User: The target is large ribosomal subunit protein eL22 from Sar.

Target sequence: MALFKKKGHGPQKKVNLKFSIDCGKVVEDKVLIMRDFEKYLRERIKVEGKKGNLGTAVNLSSSASAINLHSEIPFSKRYLKYFTKKYLKKVKIAEYLRVVATEKSKYELKYLKIHNDEEEEEA

Starting nanobody, numbered sequentially: QVQLQQSGGGLVQAGGSLRLSCAASGRPAKPVYMGWFRQAPGKEREFVGGIILAIDFLTYADSVRGRFTISRDDAKATVYLQMNSLKPEDTAVYYCATLALVTRDGEREVEYIWGQGTQVTVSS

Predicted structure:
């Protein structure tokens, strides 16, 4: 008995992944500029090992308050977090913000608040 | 414990100019962001303009674009708001603000630190 699962007849390269980064409060406060953040991500995210070229399989866009990424190929949510943290360091606001996973496919930028019984994740 | 000290302001006739200053002191004395806000009587505080110092990126509210400009003097840890072509509707208390990491009883929290405010009055 062969393994039973949903089969494609060849490699299935198409997936439908959607990720977002909610920057609402930080953008409303004018501490982060959405256009600059989107440009950074577009220039830095590698697809098939190459920076600056998202191709047709990865689509990056922004609304007034959020970054949206749609991928038809495997794409790591953690990879998105990594570049978000690097951007915050580049613009010198990383000490003030956390990148928090709020849902399975979503991150949110929140102002830092650490209680005594928690340790801050270090970059 | 950064503190913001504002100066400038006052009474000016419509069409006139004023320059507001916001100087950071305490440790550390070099802010990474500086925003300007204003509050007219009976209204909510509104954003006027701001600068992300690390990338020299300026943003202005539409109501002041082209009339107000922000500049900086890093040696003095000071940011300025040059206000030109002033109108009576620009009358407000102007505040500068920055972000600071504050430690209080073992908790670390980001808070806005506000300057004391300065009155700008534009007569017709």
């Amino acid at each position: 008995m062969a393994l039973f699962k949903k089969k494609g007849h060849g490699p299935q390269k198409k997936v439908n992944l959607k990720f977002s980064i909610d920057c609402g409060k930080v953008v409303e406060d004018k501490v982060l500029i959405m256009r600059d953040f989107e440009k950074y991500l577009r220039e830095r995210i590698k697809v098939e090992g190459k920076k600056g070229n998202l191709g047709t399989a990865v689509n990056l866009s922004s609304s007034a308050s959020a970054i949206n990424l749609h991928s038809e190929i495997p794409f790591s949510k953690r990879y998105l977090k990594y570049f978000t943290k690097k951007y915050l360091k580049k613009v010198k606001i990383a000490e003030y913000l956390r990148v928090v996973a709020t849902e399975k496919s979503k991150y949110e930028l929140k102002y830092l608040k650490i209680h005594n019984d928690e340790e801050e994740e270090e970059a | 414990q950064v503190q913001l000290q504002q100066s400038g302001g006052g009474l000016v006739q419509a069409g006139g100019s004023l320059r507001l200053s916001c100087a950071a002191s305490g440790r550390p004395a070099k802010p990474v962001y500086m925003g300007w806000f204003r509050q007219a009587p009976g209204k909510e505080r509104e954003f006027v303009g701001g600068i992300i110092l690390a990338i020299d990126f300026l943003t202005y509210a539409d109501s002041v674009r082209g009339r107000f400009t922000i500049s900086r003097d890093d040696a003095k840890a000071t940011v300025y708001l040059q206000m030109n072509s002033l109108k009576p509707e620009d009358t407000a208390v102007y505040y500068c603000a920055t972000l600071a990491l504050v430690t209080r009883d073992g908790e670390r929290e980001v808070e806005y630190i506000w300057g004391q405010g300065t009155q700008v009055t534009v007569s017709s």

Reply: All structures and binding changes here are computed predictions for each variant, not measurements.

User: Is V32L+F57T+E107R+E109S predicted to outperform the starting design at binding?

Reply: Yes, and it becomes the incumbent. The start has no reliable pose, whereas now L32 in CDR1 nestles against target V31, I93 and Y96, a hydrophobic patch suited to leucine. In CDR3, S109 rests on target K113 and R107 grazes target H115. T57 in CDR2 makes no lasting contact. No single edit can take the credit.

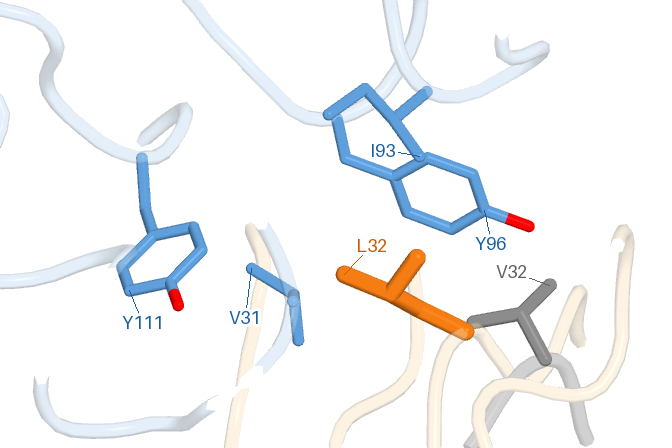
V32L beside target V31, I93, Y96 and Y111, with the old binder overlaid on the new pose (old side chain gray, new orange, target blue). Here and below, any dashes link polar atoms that lie close in one sampled model; a bond that most other predictions lack is treated as absent in the text.

User: Assume A54L+L101I+R104I+R108E is introduced. Is binding predicted to drop?

Reply: Yes, it is predicted to drop, with no dependable pose. In the incumbent, A54 brushes target K92, L101 leans on target Y96, R108 skims target E95 and L112 to I114, and R104 has no regular partner. A glutamate near target E95 might be repelled, but the cause is not isolated.

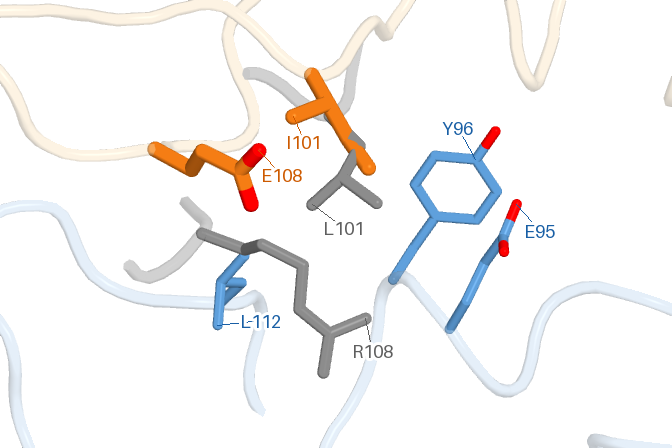
R108E and L101I with target E95, Y96 and L112.

User: Is I52E bad news for predicted binding?

Reply: Yes, very bad news. I52 in CDR2 lies against target K30 and V31, while E52 yields no credible pose. Burying a charge beside valine probably costs more than the nearby lysine can repay.

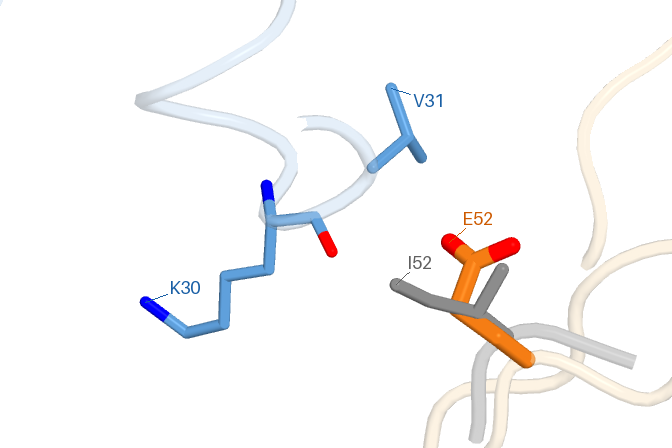
I52E overlaid on the earlier pose, with target K30 and V31.

User: Classify the predicted effect of L32R+I52V on affinity: enhancing, neutral or detrimental?

Reply: Neutral, so the incumbent stays. The pose shifts: R32 gives up target V31 and I93, keeps Y96, meets K92 and forms a salt bridge with E95. Position 52 moves from target K30 and V31 to I33. Binder T57 also reaches target I33, and binder A54 settles on target V91 and K92. The new contacts seem to offset the lost ones.

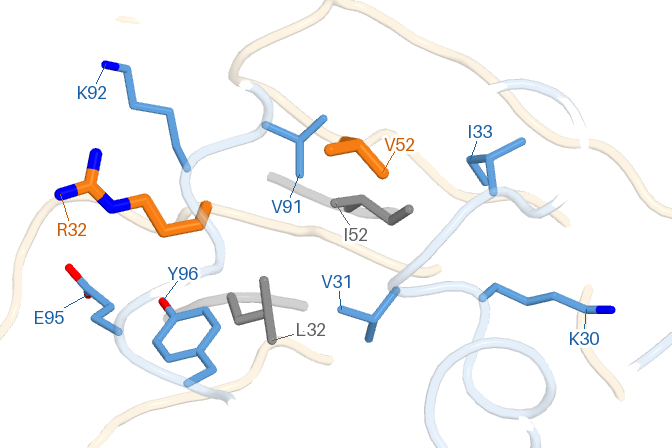
L32R and I52V with target K30, V31, I33, K92, E95 and Y96.

User: Does L32Q+R104V outperform the incumbent in predicted binding?

Reply: No, it underperforms and has no trustworthy pose. R104 has no stable contact to lose, so suspicion falls on L32 leaving target V31, I93 and Y96. Glutamine offers neither leucine's hydrophobicity nor arginine's salt bridge.

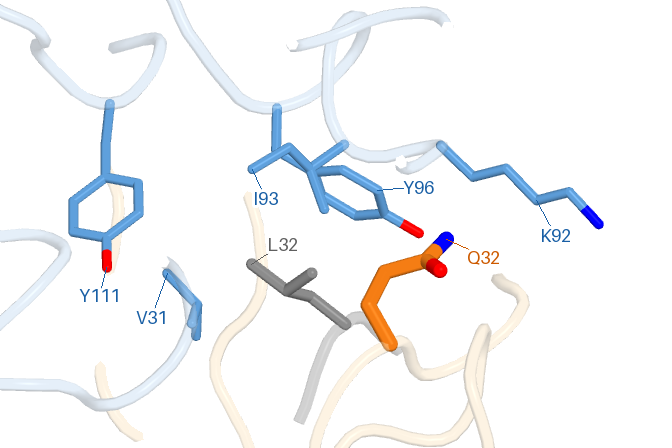
L32Q overlaid on the earlier pose, with target V31, I93 and Y96.

User: With L32D+Y112N, is binding expected to drop?

Reply: Yes, a steep drop is predicted, and the pose becomes uncertain. Aspartate brings a charge to the hydrophobic patch L32 covers. Asparagine may be too short to replace binder Y112 in CDR3, which touches and hydrogen bonds to target D29. Either could be responsible.

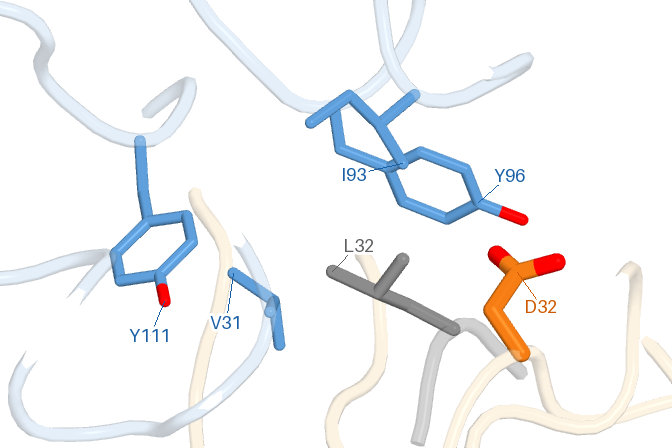
L32D overlaid on the earlier pose, with target V31, I93, Y96 and Y111.

User: Is I52V alone bad news for binding?

Reply: No, it is predicted to be good news, and becomes the incumbent. V52 keeps isoleucine's contact with target V31 and lets go of target K30. The contacts do not explain the gain, though a smaller hydrophobic side chain may fit more easily.

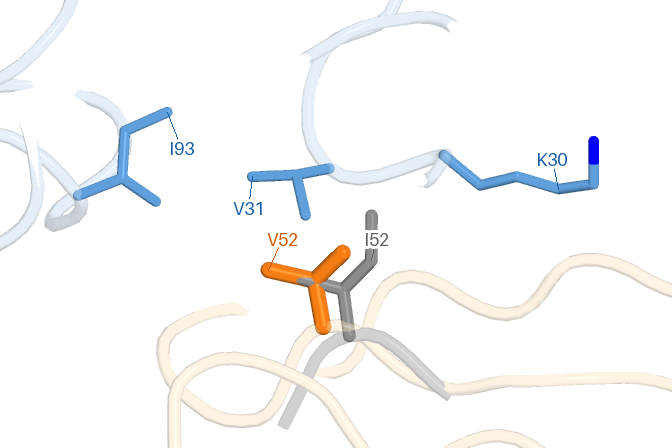
I52V with target K30, V31 and I93.

User: How would you classify the predicted effect of P31S on affinity?

Reply: Neutral, and it is not kept. Proline and serine at this CDR1 position both hydrogen bond to target Y96 through their backbone, which probably makes the side chain secondary.

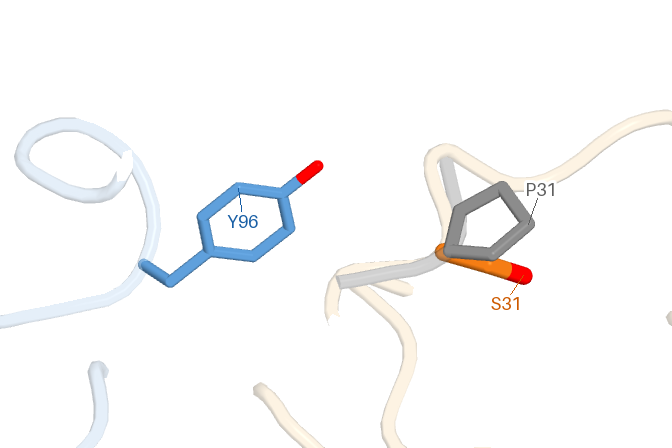
P31S with target Y96.

User: Is I55N+D105R predicted to bind better than the incumbent?

Reply: Yes, and it takes over. In CDR2, I55 sits against target V91 and K92, whereas N55 hydrogen bonds to the backbone of V91, a natural role for an amide. In CDR3, D105 has no consistent contact, and R105 just reaches target N116. Binder K30 loses its backbone hydrogen bond to target Y96. The new bond at 55 may drive the gain, but neither edit is tested alone.

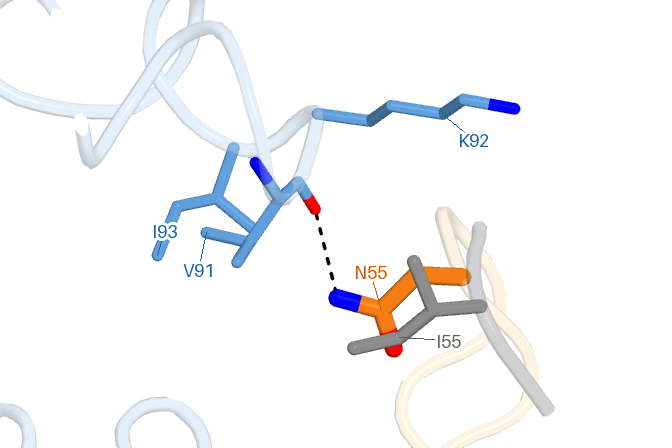
I55N with target V91, K92 and I93.

User: Suppose R108S+S109D is introduced. Is binding predicted to fall?

Reply: No, it is predicted to stay level, so the incumbent stands. Position 108 retains its backbone-to-backbone hydrogen bond with target I114, and D109 rests on target K113 as serine does. This stretch of CDR3 appears to hold the target's strand mainly by its backbone.

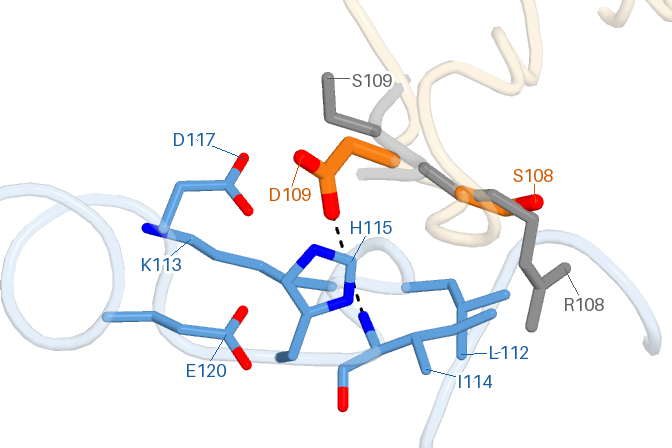
R108S and S109D with target L112, K113, I114 and H115.

User: Does Y33K+L99E spell trouble for predicted binding?

Reply: Yes, serious trouble, with no reliable pose left. Y33 in CDR1 covers target K30 and V31, and L99 in CDR3 lies against target D29 and Y111. Each edit replaces a packing side chain with a charge matching its target neighbor, K30 or D29, so repulsion may compound the lost packing.

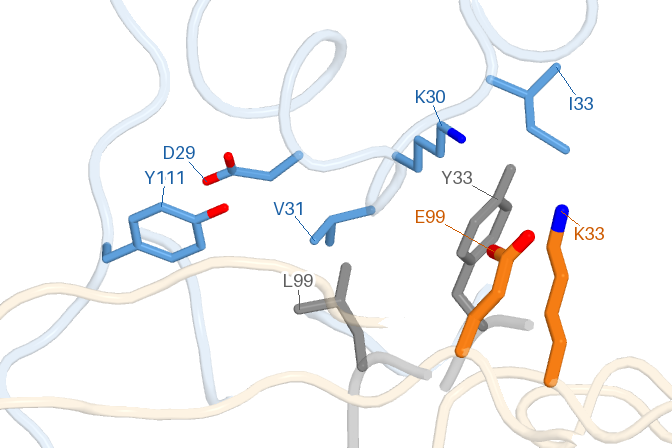
Y33K and L99E with target D29, K30, V31 and Y111.

User: Is N55Y+T59W+V110R+Y112E predicted to be enhancing, neutral or detrimental?

Reply: Strongly detrimental, without a dependable pose. In the incumbent, N55 bonds to the backbone of target V91, and T59 grazes target K30 and I33. V110 presses on target Y96 and Y111 and pairs backbones with target L112. Binder Y112 hydrogen bonds to target K25 and D29. Added bulk at 55 and 59, a buried charge at 110 or an acid facing D29 could each contribute.

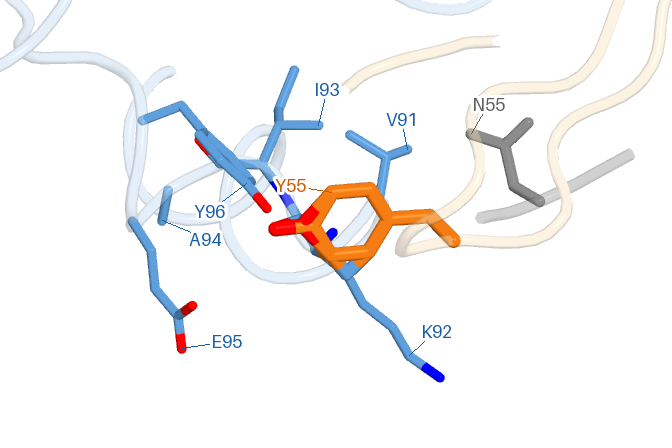
N55Y with target V91, K92, I93 and Y96.

User: Does R108K beat the incumbent in predicted binding?

Reply: No, they perform alike, and arginine stays. Lysine keeps the backbone hydrogen bond with target I114, as serine does, again suggesting a tolerant position.

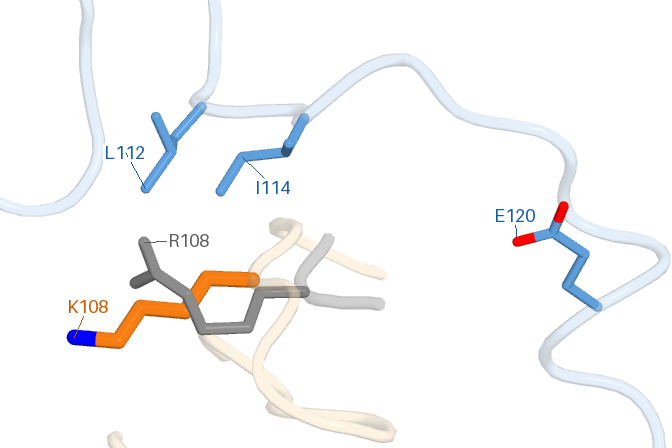
R108K with target L112, I114 and E120.

User: Assume P31S+L32P+R108V+V110I is introduced. Is binding expected to weaken?

Reply: Yes, it is predicted to weaken sharply, and no convincing pose remains. P31S is harmless alone in the earlier variant. L32P is a likely culprit, since proline constrains the backbone and removes leucine's reach toward target V31, I93 and Y96. The other edits might also disturb the backbone pairing of 108 with target I114, or the fit of 110 against target Y96 and Y111.

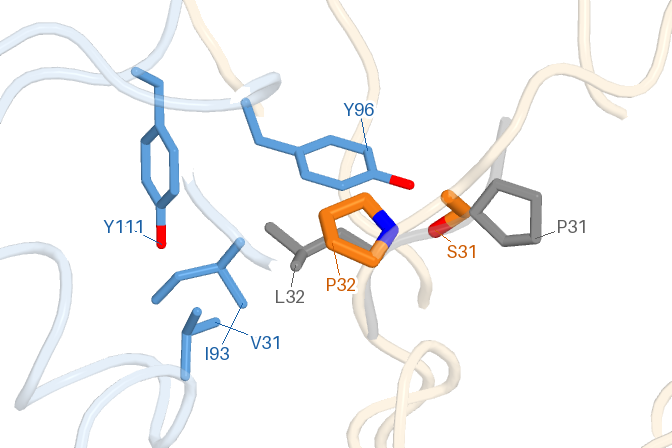
P31S and L32P overlaid on the earlier pose, with target V31, I93, Y96 and Y111.

User: Is L101V+R107Y bad news for predicted binding?

Reply: No, neither good nor bad, and it is not adopted. V101 holds on to target Y96 and adds target L112. Y107 keeps arginine's contact with target H115 but loses I114, while binder G106 gains a backbone-to-backbone hydrogen bond with target N116. These exchanges seem to balance.

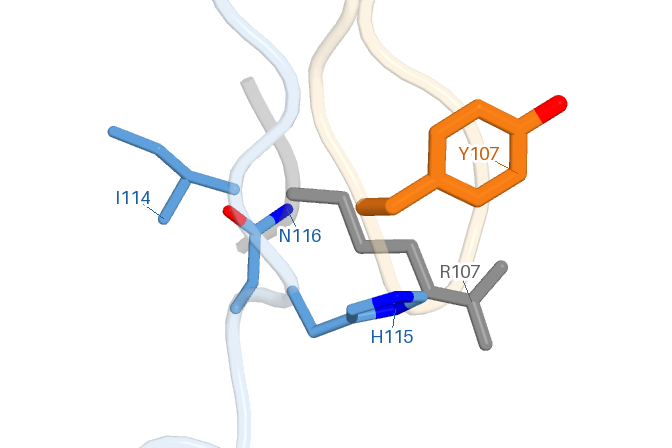
R107Y with target I114, H115 and N116.

User: How does A54P+Y112R classify for predicted affinity?

Reply: Enhancing, and it becomes the incumbent. P54 keeps alanine's contact with target K92 and adds target Y96. Binder R112 trades tyrosine's hydrogen bonds and packing with target K25 and D29 for a salt bridge to D29, although it sits near the like charge of K25. The extra packing, the salt bridge or both may account for the gain.

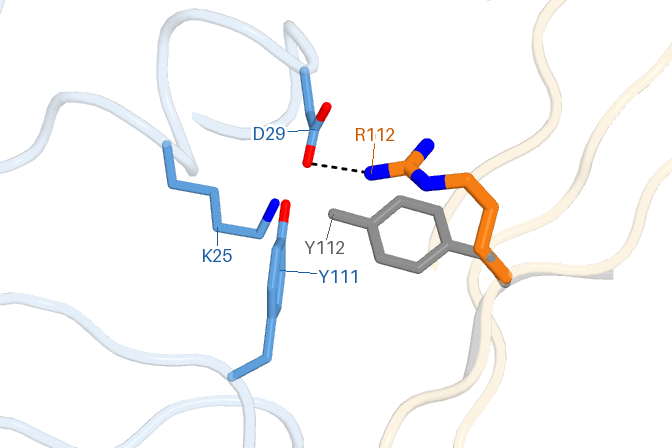
Y112R with target K25, D29 and Y111.

User: Which design is best overall, and what does this target want?

Reply: The best carries V32L+I52V+A54P+I55N+F57T+D105R+E107R+E109S+Y112R. It has a confident modelled interface and is predicted to bind far better than the start.

Final sequence: QVQLQQSGGGLVQAGGSLRLSCAASGRPAKPLYMGWFRQAPGKEREFVGGIVLPNDTLTYADSVRGRFTISRDDAKATVYLQMNSLKPEDTAVYYCATLALVTRRGRRSVERIWGQGTQVTVSS

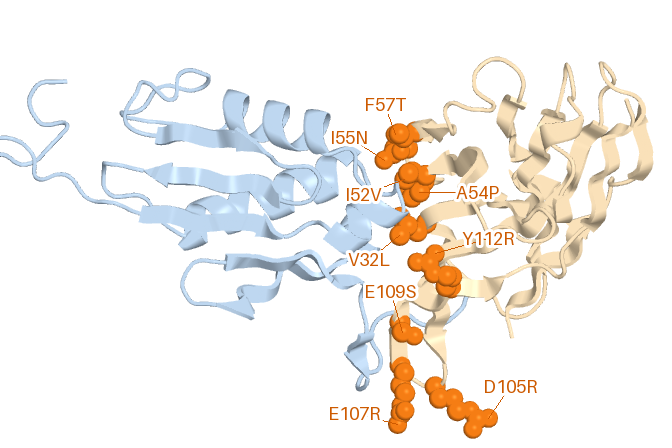
The final complex, with the target pale blue, the binder pale orange and side chains that differ from the start as orange spheres.

The predictions favor hydrophobic cover for target V31, I93, Y96 and Y111, supplied by binder L32, Y33, V52, L99, L101 and V110. Valine is preferred to isoleucine at 52, and arginine at 32 is tolerated in a shifted pose alongside I52V.

Around that core, they favor a compact proline at 54, an asparagine at 55 bonding to the backbone of target V91, and an arginine at 112 facing target D29, though each arrives with another edit. Binder K30 adds a salt bridge to target E95. Binder 108 and 110 pair backbones with target I114 and L112, while positions 31, 108 and 109 accept some side-chain variety.

The clearest thing to avoid is glutamate at 52. Evidence from combined edits also argues against aspartate, glutamine or proline at 32, charges at 33, 99 or 110, and asparagine or glutamate at 112.